Editing a nanobody against a bacterial head-tail adaptor protein

A phenylalanine projects from a helix of the target, a bacterial head-tail adaptor protein, at a site that also takes in neighbouring strands and charged loops. The binder is a 120-residue nanobody. All structures and effects on binding described here are computed predictions, and none comes from a laboratory measurement.

Target sequence: MKSRFSRYNDGMLYVCEQRQQDTDFSAVKNARSMKDLNKILKLAYEERSKRDEDIQFAESIGRSLSMKVKTRSNEKVDSTKKITIGDKLYSIINIDHDRTAKEMYLYLEEERTIK

Starting nanobody: QVQLQESGGGLVQPGGSLRLSCAASGSILSNNLMGWYRQTPGNQRELVATITTLGFTEYADSLKGRFTISRENAENTVYLQMNSLKPEDTAIYYCKYLGLSERRPSKNYWGQGTQVTVSS

Folding the sequences together gives this model.
């Protein structure tokens, strides 16, 4: 089980959209809880080591790289989405697509623990 | 392997505006960040603004609201709109490029710099 069948075996992540209210200016969401995120996709992932240049990239835009993961590519994933892994919420600060391998790397900054 | 061509500097009166541009060419990594740093004599380069291919930005706190960075990804070109210019904005402005790839070494380059002078 340490061959190609062990890829993406570090866990599951959810790709989330933030709910939008249809009230006045930008509509206040019904709740501020992470439970109100709309989970649109579930992907298996593999955690990847952070390289010095990955950290430098994040720091150059004022961000902190918490985690780098590799998943199968999915075109629904873009920088407007959030990621949950377990009880933690992450912003996507960068996406690197490997079109040949049909994989993508998500560069994640932890926002908070959700309850 | 990456060439950076800067333009748009010059002399402007206080309160005026300038728009800098920097075009990257050569062996461009599609996952990159570009931006601007500035330097006055006797001081280190300081952040002005950066932007990634995904549109994430960072600004020096003191410049927010006056300076805006944007990019055209198809041409690997970034622009810095500088409004309400003050004499203290006088500096050499350097374009920066940092490219990432999971399969190749990173590429880190600085431009030659362009002078911006704000004076009566």
């Amino acid at each position: 089980m340490k061959s190609r069948f062990s890829r993406y075996n570090d866990g599951m992540l959810y790709v989330c959209e933030q709910r939008q209210q249809d009230t006045d200016f930008s509509a206040v969401k019904n709740a501020r809880s992470m439970k109100d995120l709309n989970k649109i996709l579930k992907l298996a992932y593999e955690e990847r080591s952070k390289r010095d240049e990955d950290i430098q990239f994040a720091e150059s835009i004022g961000r902190s790289l918490s985690m780098k993961v590799k998943t199968r590519s999915n075109e629904k994933v873009d920088s407007t989405k959030k990621i949950t892994i377990g009880d933690k919420l992450y912003s996507i600060i960068n996406i690197d697509h490997d079109r040949t391998a049909k994989e993508m790397y998500l560069y994640l900054e932890e926002e908070r623990t959700i309850k | 392997q990456v060439q950076l061509q800067e333009s748009g500097g010059g002399l402007v009166q206080p309160g005026g505006s300038l728009r800098l541009s920097c075009a990257a060419s050569g062996s461009i990594l599609s996952n990159n960040l570009m931006g601007w740093y500035r330097q006055t004599p006797g001081n280190q380069r300081e952040l002005v603004a950066t932007i990634t291919t995904l549109g994430f930005t960072e600004y020096a706190d003191s410049l927010k609201g006056r300076f805006t960075i944007s990019r055209e990804n198809a041409e690997n070109t970034v622009y810095l709109q500088m409004n309400s210019l003050k004499p203290e904005d006088t500096a050499i402005y350097y374009c920066k490029y940092l490219g990432l790839s999971e399969r190749r070494p990173s590429k880190n380059y600085w431009g030659q710099g362009t002078q911006v002078t704000v004076s009566s």

Residues are numbered sequentially along each chain, without an antibody numbering scheme. The phenylalanine is the target's F57, which shares its helix with S60 and I61. The nanobody's CDR1 and CDR2 loops lie against this helix and the strand around N94, while CDR3 reaches the target's R51, K68 and Y107. Every edit is to the nanobody, and each round is compared with the baseline, the best design so far.

Round 1. L33→A + L54→M changes a CDR1 leucine resting on the target's F57 and S60 and a CDR2 leucine lying against its N94 and I95. Predicted binding is far weaker, and the variant has no reliable placement on the target. Alanine may leave a gap beside F57, but the two edits cannot be judged separately.

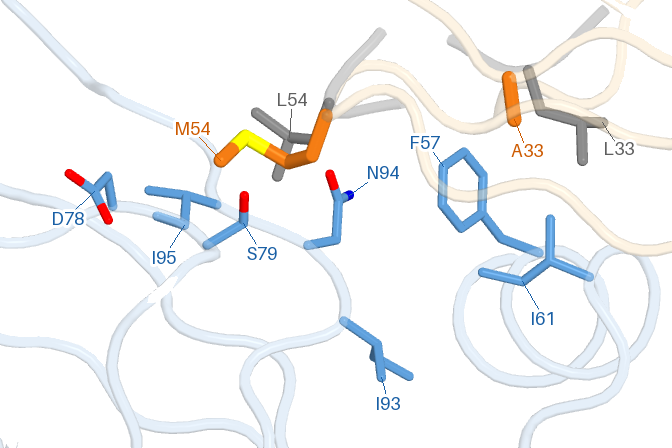
L33→A + L54→M laid onto the baseline's pose near target F57, I61 and N94, with old side chains gray, new ones orange and target residues blue. Each close-up shows one of several predicted models, with close polar atoms joined by dashes; the discussion ignores those that don't recur across predictions.

Round 2. L100→I + E102→R alters CDR3, where L100 touches the target's E53, F57 and Y107. E102 forms salt bridges with target R51 and K68 and a hydrogen bond with Y107, though it also sits near the acidic D54 and D96. The pair underperforms badly in silico, with no dependable binding mode. Putting arginine beside R51 and K68 plausibly turns attraction into repulsion, although the branched isoleucine may also contribute.

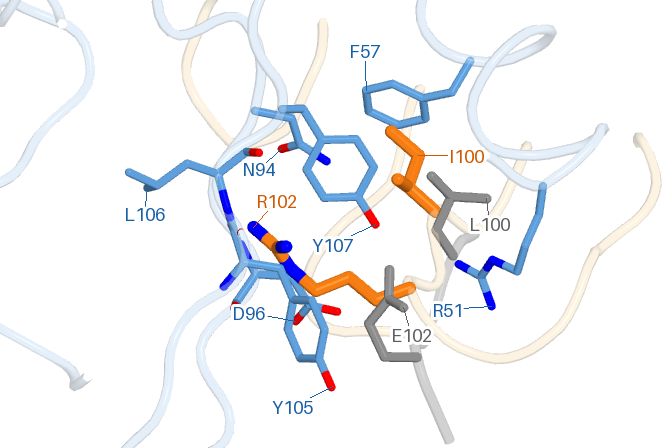
L100→I + E102→R laid onto the baseline's pose, with target R51, F57, D96 and Y107.

Round 3. E58→T + E102→I replaces the CDR2 glutamate lying against target I61 and G62, along with the glutamate that bridges to R51 and K68. The predicted effect is strongly negative, and the complex cannot be modelled with confidence. Isoleucine can form neither salt bridges nor side-chain hydrogen bonds, so losing E102 is a likely cause, though it is not tested alone.

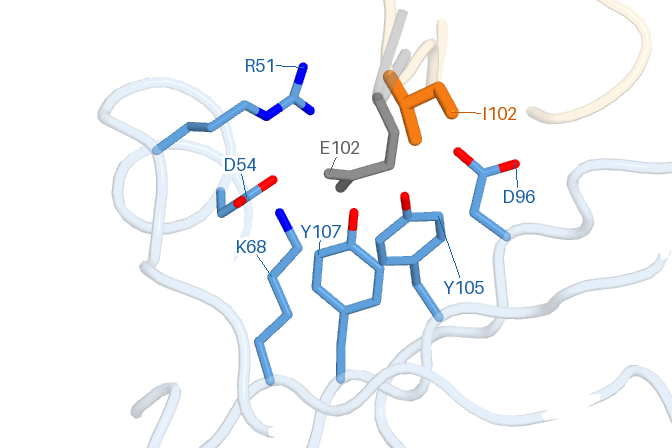
E102→I among target R51, D54, K68 and Y107.

Round 4. E58→L changes only the glutamate beside target I61 and G62. The variant outperforms the starting design in silico and becomes the baseline. Leucine touches the same residues, so the gain probably comes from the character of the contact. The glutamate had no salt bridge here, and a hydrocarbon side chain can cover I61 without the cost of pulling a charge away from water.

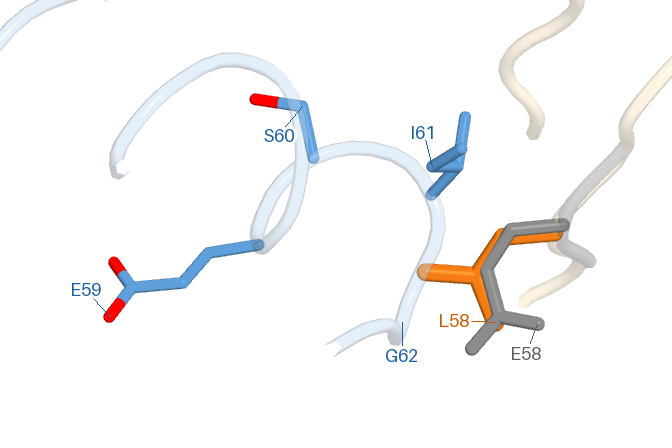
E58→L beside target S60, I61 and G62.

Round 5. N31→S shortens a CDR1 residue that hydrogen-bonds to the target's N94. The edit is predicted to be harmless but brings no gain, so the baseline stays. Serine only grazes target N94, I95 and D96, while the nanobody's F56 picks up contact with I92. The original hydrogen bond appears dispensable, perhaps because water can take its place.

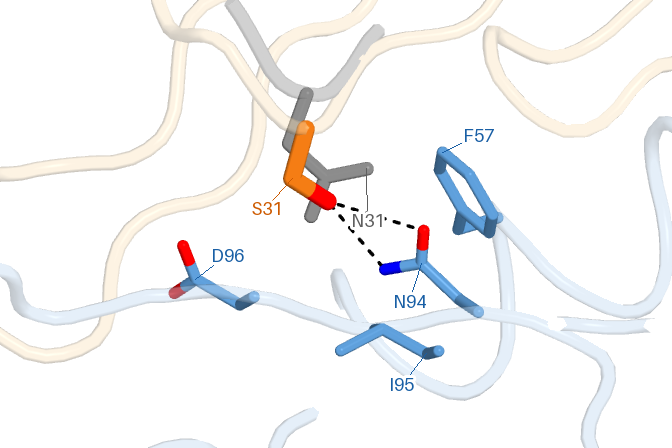
N31→S facing target N94, I95 and D96.

Round 6. F56→R replaces a CDR2 ring that contacts the target's I61, R63, S79 and I93. The modelled interaction gets much weaker. Arginine still touches I61 and hydrogen-bonds to the backbone of S79 and I92, but it brings its positive charge close to R63. The nanobody's E102 also loses a backbone hydrogen bond to target D96. Repulsion and reduced nonpolar contact probably outweigh the new bonds.

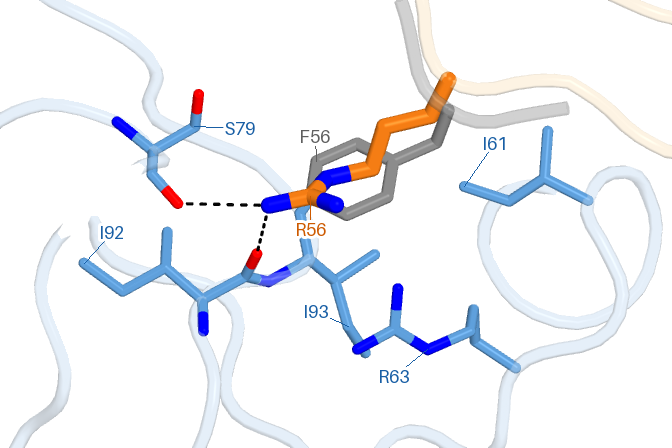
F56→R among target I61, R63, S79 and I92.

Round 7. L54→N swaps a leucine, now resting on target S79 and N94, for a polar residue of similar size. This is predicted to be very harmful, even though asparagine forms a hydrogen bond with N94. A surface hydrogen bond must compete with water, and it may be poor compensation for the leucine's close fit.

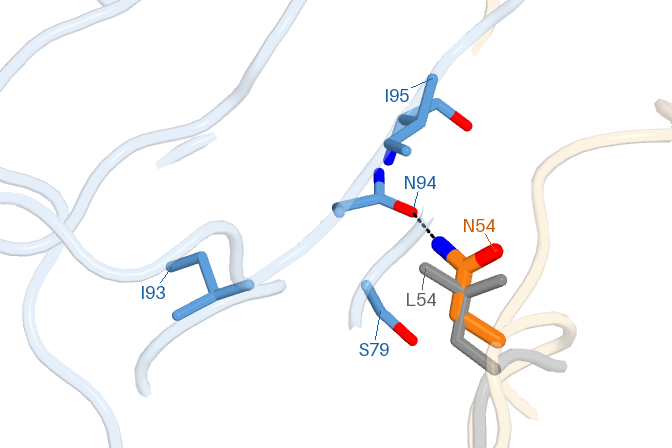
N54 from the edit L54→N, near target S79, N94 and I95.

Round 8. F56→R + N108→S combines the arginine substitution beside target I61 and R63 with an edit to a CDR3 asparagine that just brushes the target's Q56. Predicted binding is far weaker. R56 again sits close to the like-charged R63, and S108 stays at the fringe. Since F56→R causes a large loss alone, the serine evidently offers no rescue.

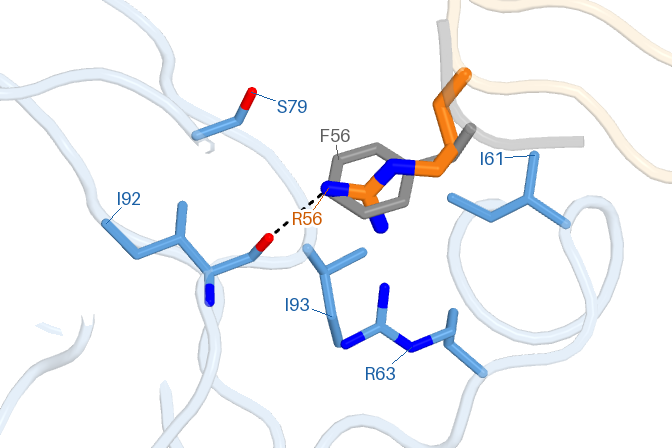
F56→R with target I61, R63, I92 and I93.

Round 9. L58→Y + N108→S enlarges the residue on target I61 and G62 and shortens the one at the edge of Q56. The variant falls far below the baseline in silico. Tyrosine keeps the leucine's partners and S108 has no lasting contact, but the nanobody's F56 loses touch with target I61 and R63. The larger ring may displace its neighbour, though neither edit is isolated.

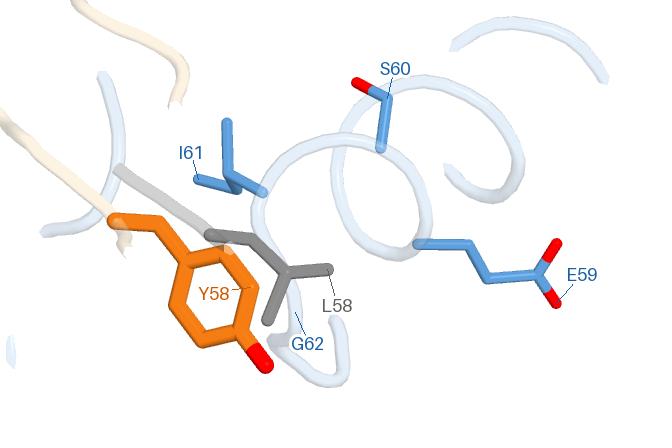
L58→Y next to target S60, I61 and G62.

Round 10. N31→Q + S101→H changes the hydrogen-bond partner of target N94 and a CDR3 serine whose backbone bonds to R51. Predicted binding is essentially unchanged, and the baseline stays. Q31 lies against target I95 and D96, while smaller gains and losses occur elsewhere. H101 keeps the bond to R51, as expected for an interaction made by the main chain.

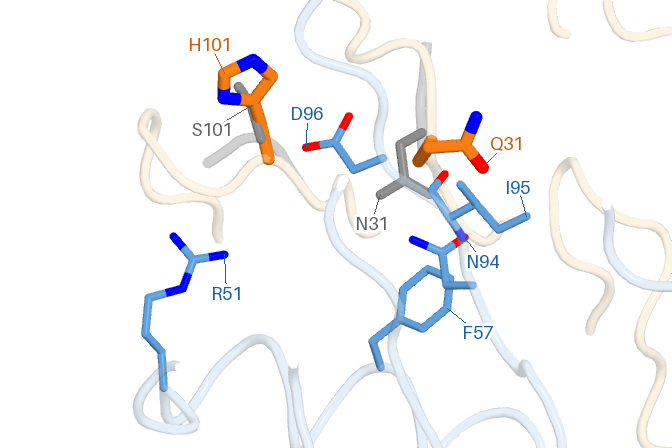
N31→Q + S101→H with target R51, N94, I95 and D96.

Round 11. T52→S + K107→Q removes a methyl group from a CDR2 residue touching target F57 and I61, and neutralizes a CDR3 lysine with no persistent target contact. The predicted effect is positive, and both edits join the baseline. S52 keeps the same partners and Q107 still makes no regular contact. The contacts do not explain the gain or show which edit supplies it.

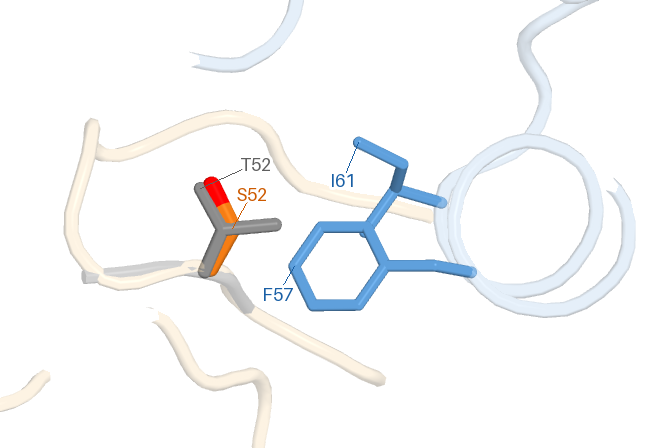
T52→S against target F57 and I61.

Round 12. L54→W puts the largest side chain in place of the leucine on target S79 and N94. It underperforms in silico. Tryptophan does reach further, adding contact with target D78 and I95 and a hydrogen bond to the I95 backbone. More contact need not mean a better fit, and the rigid ring may sit awkwardly on this surface.

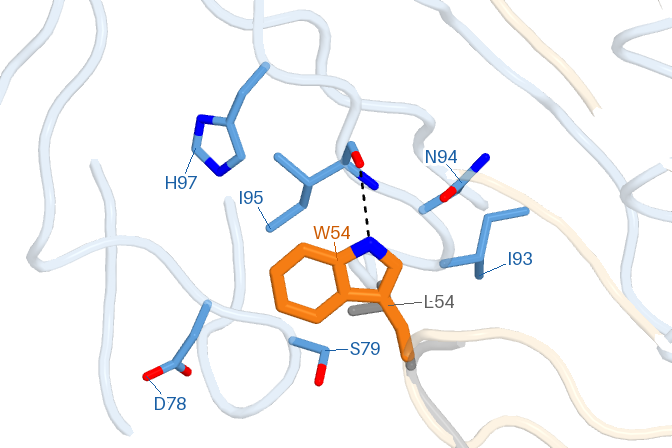
L54→W beside target D78, S79, N94 and I95.

Round 13. L33→V + F56→I trims the leucine on target F57 and S60 and the phenylalanine on I61, R63, S79 and I93. The modelled interaction gets stronger, and both edits are carried forward. V33 now touches F57 and I61, while I56 retains I61, R63 and I93. The nanobody's N31 gains a hydrogen bond to the target's I95 backbone, and its R103 gains a salt bridge with D96. Smaller nonpolar side chains may let the loops settle more favorably, but the credit belongs to the pair.

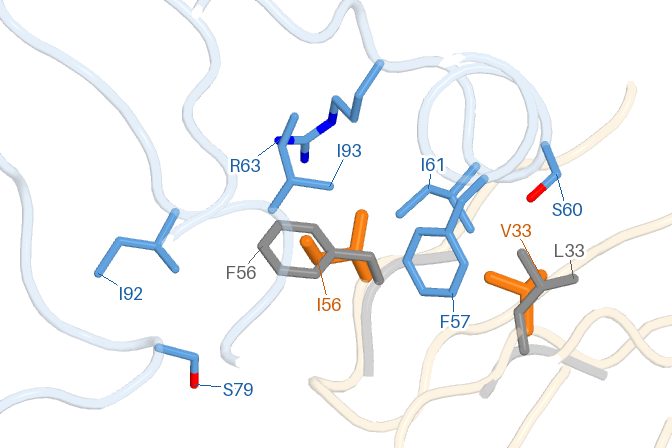
L33→V + F56→I around target F57, I61, R63 and I93.

Round 14. N32→M + L100→Q changes a CDR1 residue that skims target F57 and the leucine contacting E53, D54, F57 and Y107. The combination is predicted to be severely harmful, leaving no trustworthy docked structure. A polar amide may be a poor replacement for leucine against these aromatic rings, though methionine could also disturb CDR1.

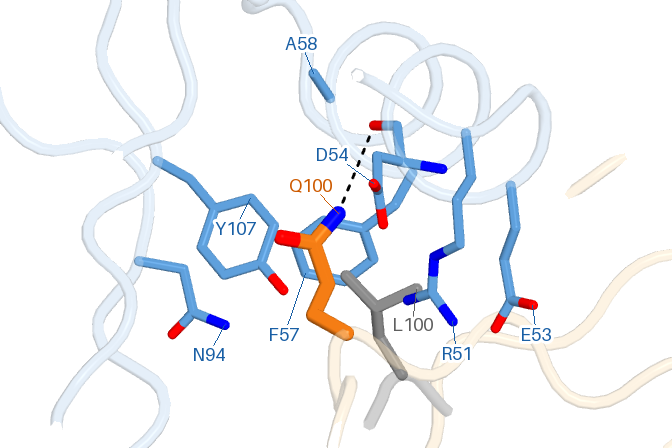
L100→Q near target E53, D54, F57 and Y107.

Round 15. L54→K + E102→H replaces the leucine on target S79 and N94 and the glutamate paired with R51 and K68. Predicted binding drops sharply. Lysine makes only glancing contact with N94 and I95. Histidine touches K68, Y105 and Y107 and hydrogen-bonds to D96, but the salt bridges are gone. Either loss could matter, as the apparent value of both leucine's fit and glutamate's charge suggests.

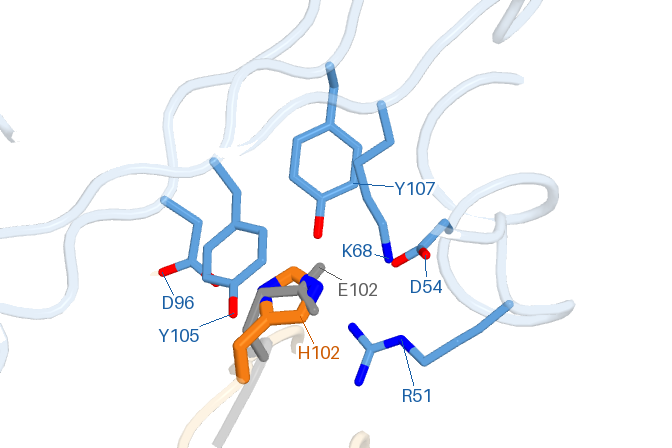
E102→H among target R51, K68, D96 and Y107.

Round 16. L58→I + R103→K alters the leucine on target I61 and G62 and a CDR3 arginine that forms a salt bridge with D96, bonds to the H97 backbone and touches D98. The variant underperforms by a wide margin in silico. I58 trades G62 for R63, and K103 pairs with D98, giving up D96 and H97. Both swaps look conservative, yet branching and hydrogen-bond geometry differ, and either could explain the loss.

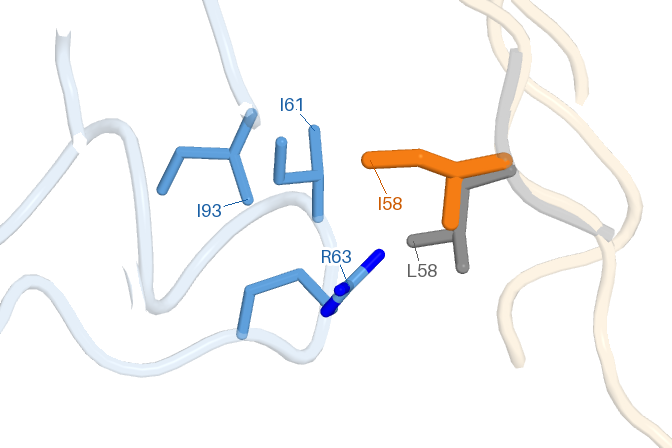
L58→I near target I61, R63 and I93, with the old binder laid onto the new pose.

Round 17. L54→S puts a small polar residue in place of the leucine on target S79 and N94. The predicted effect is negative. Serine scarcely reaches S79 and I93, and the nanobody's N31 switches its hydrogen bond from target N94 to D96. With asparagine and tryptophan also faring worse, the position seems to favor both leucine's size and its nonpolar character.

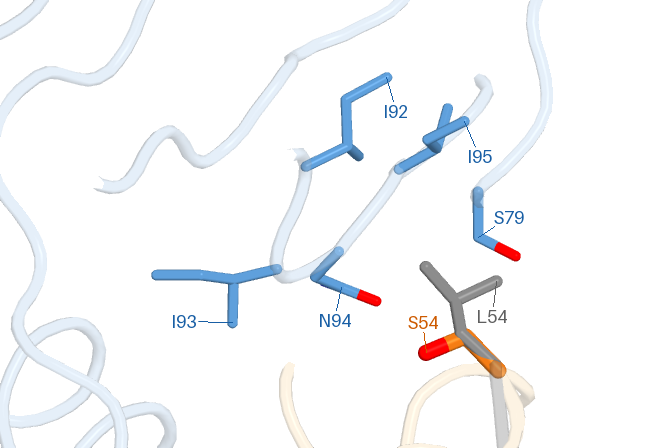
L54→S facing target S79, I93 and N94.

Round 18. T50→Y + L54→F introduces rings at a CDR2 threonine that hydrogen-bonds to the target's S60 backbone and at the leucine on S79 and N94. The modelled interaction becomes far weaker. Y50 loses the bond and hardly meets S60, while F54 spreads over S79 and the strand from I92 to I95. The nanobody's N31 loses its bonds to that strand, and L58 leaves target G62. The added bulk may shift the loops, with either ring responsible.

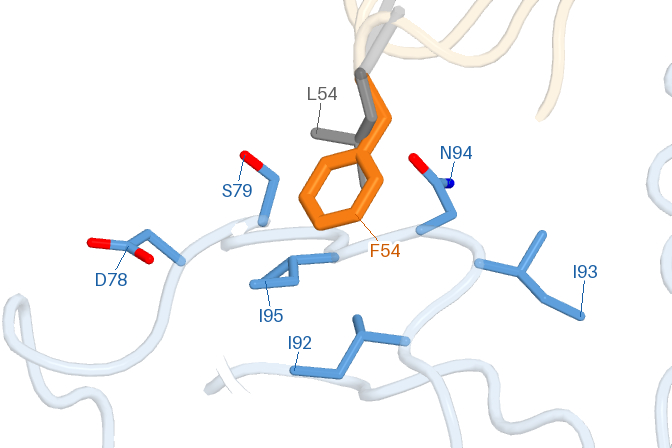
L54→F over target S79, I92, I93, N94 and I95.

The best design overall comes from round 13 and carries L33→V + T52→S + F56→I + E58→L + K107→Q. It far outperforms the starting nanobody in silico, and its interface is predicted with confidence.

Final nanobody: QVQLQESGGGLVQPGGSLRLSCAASGSILSNNVMGWYRQTPGNQRELVATISTLGITLYADSLKGRFTISRENAENTVYLQMNSLKPEDTAIYYCKYLGLSERRPSQNYWGQGTQVTVSS

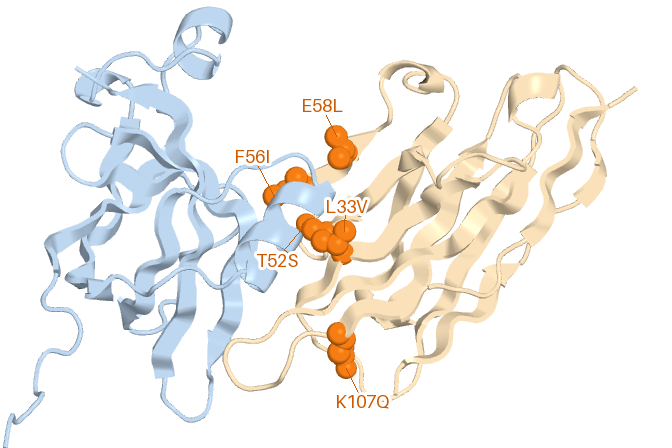
The final complex, with the target pale blue, the nanobody pale orange and side chains that differ from the start shown as orange spheres.

The predictions favor compact nonpolar side chains around the target's F57 and I61, supplied by the nanobody's V33, I56, L58, L98 and L100. Small hydroxyl residues sit alongside them, with T50 bonding to the target's S60 backbone and S52 touching I61. At position 54, against target S79 and N94, leucine is preferred to every replacement tested alone.

On the charged side, the predictions favor keeping the nanobody's E102 for target R51 and K68, and its R103 for D96 and H97, although these residues were only ever changed together with others. Binder positions 31 and 101 appear more tolerant. The changes to avoid are a positive charge at 56 beside target R63, a polar or oversized residue at 54 and, less certainly, aromatic rings at 50 or 58. On this target, extra contacts and hydrogen bonds do not by themselves improve predicted binding when they come at the expense of a well-fitted nonpolar side chain.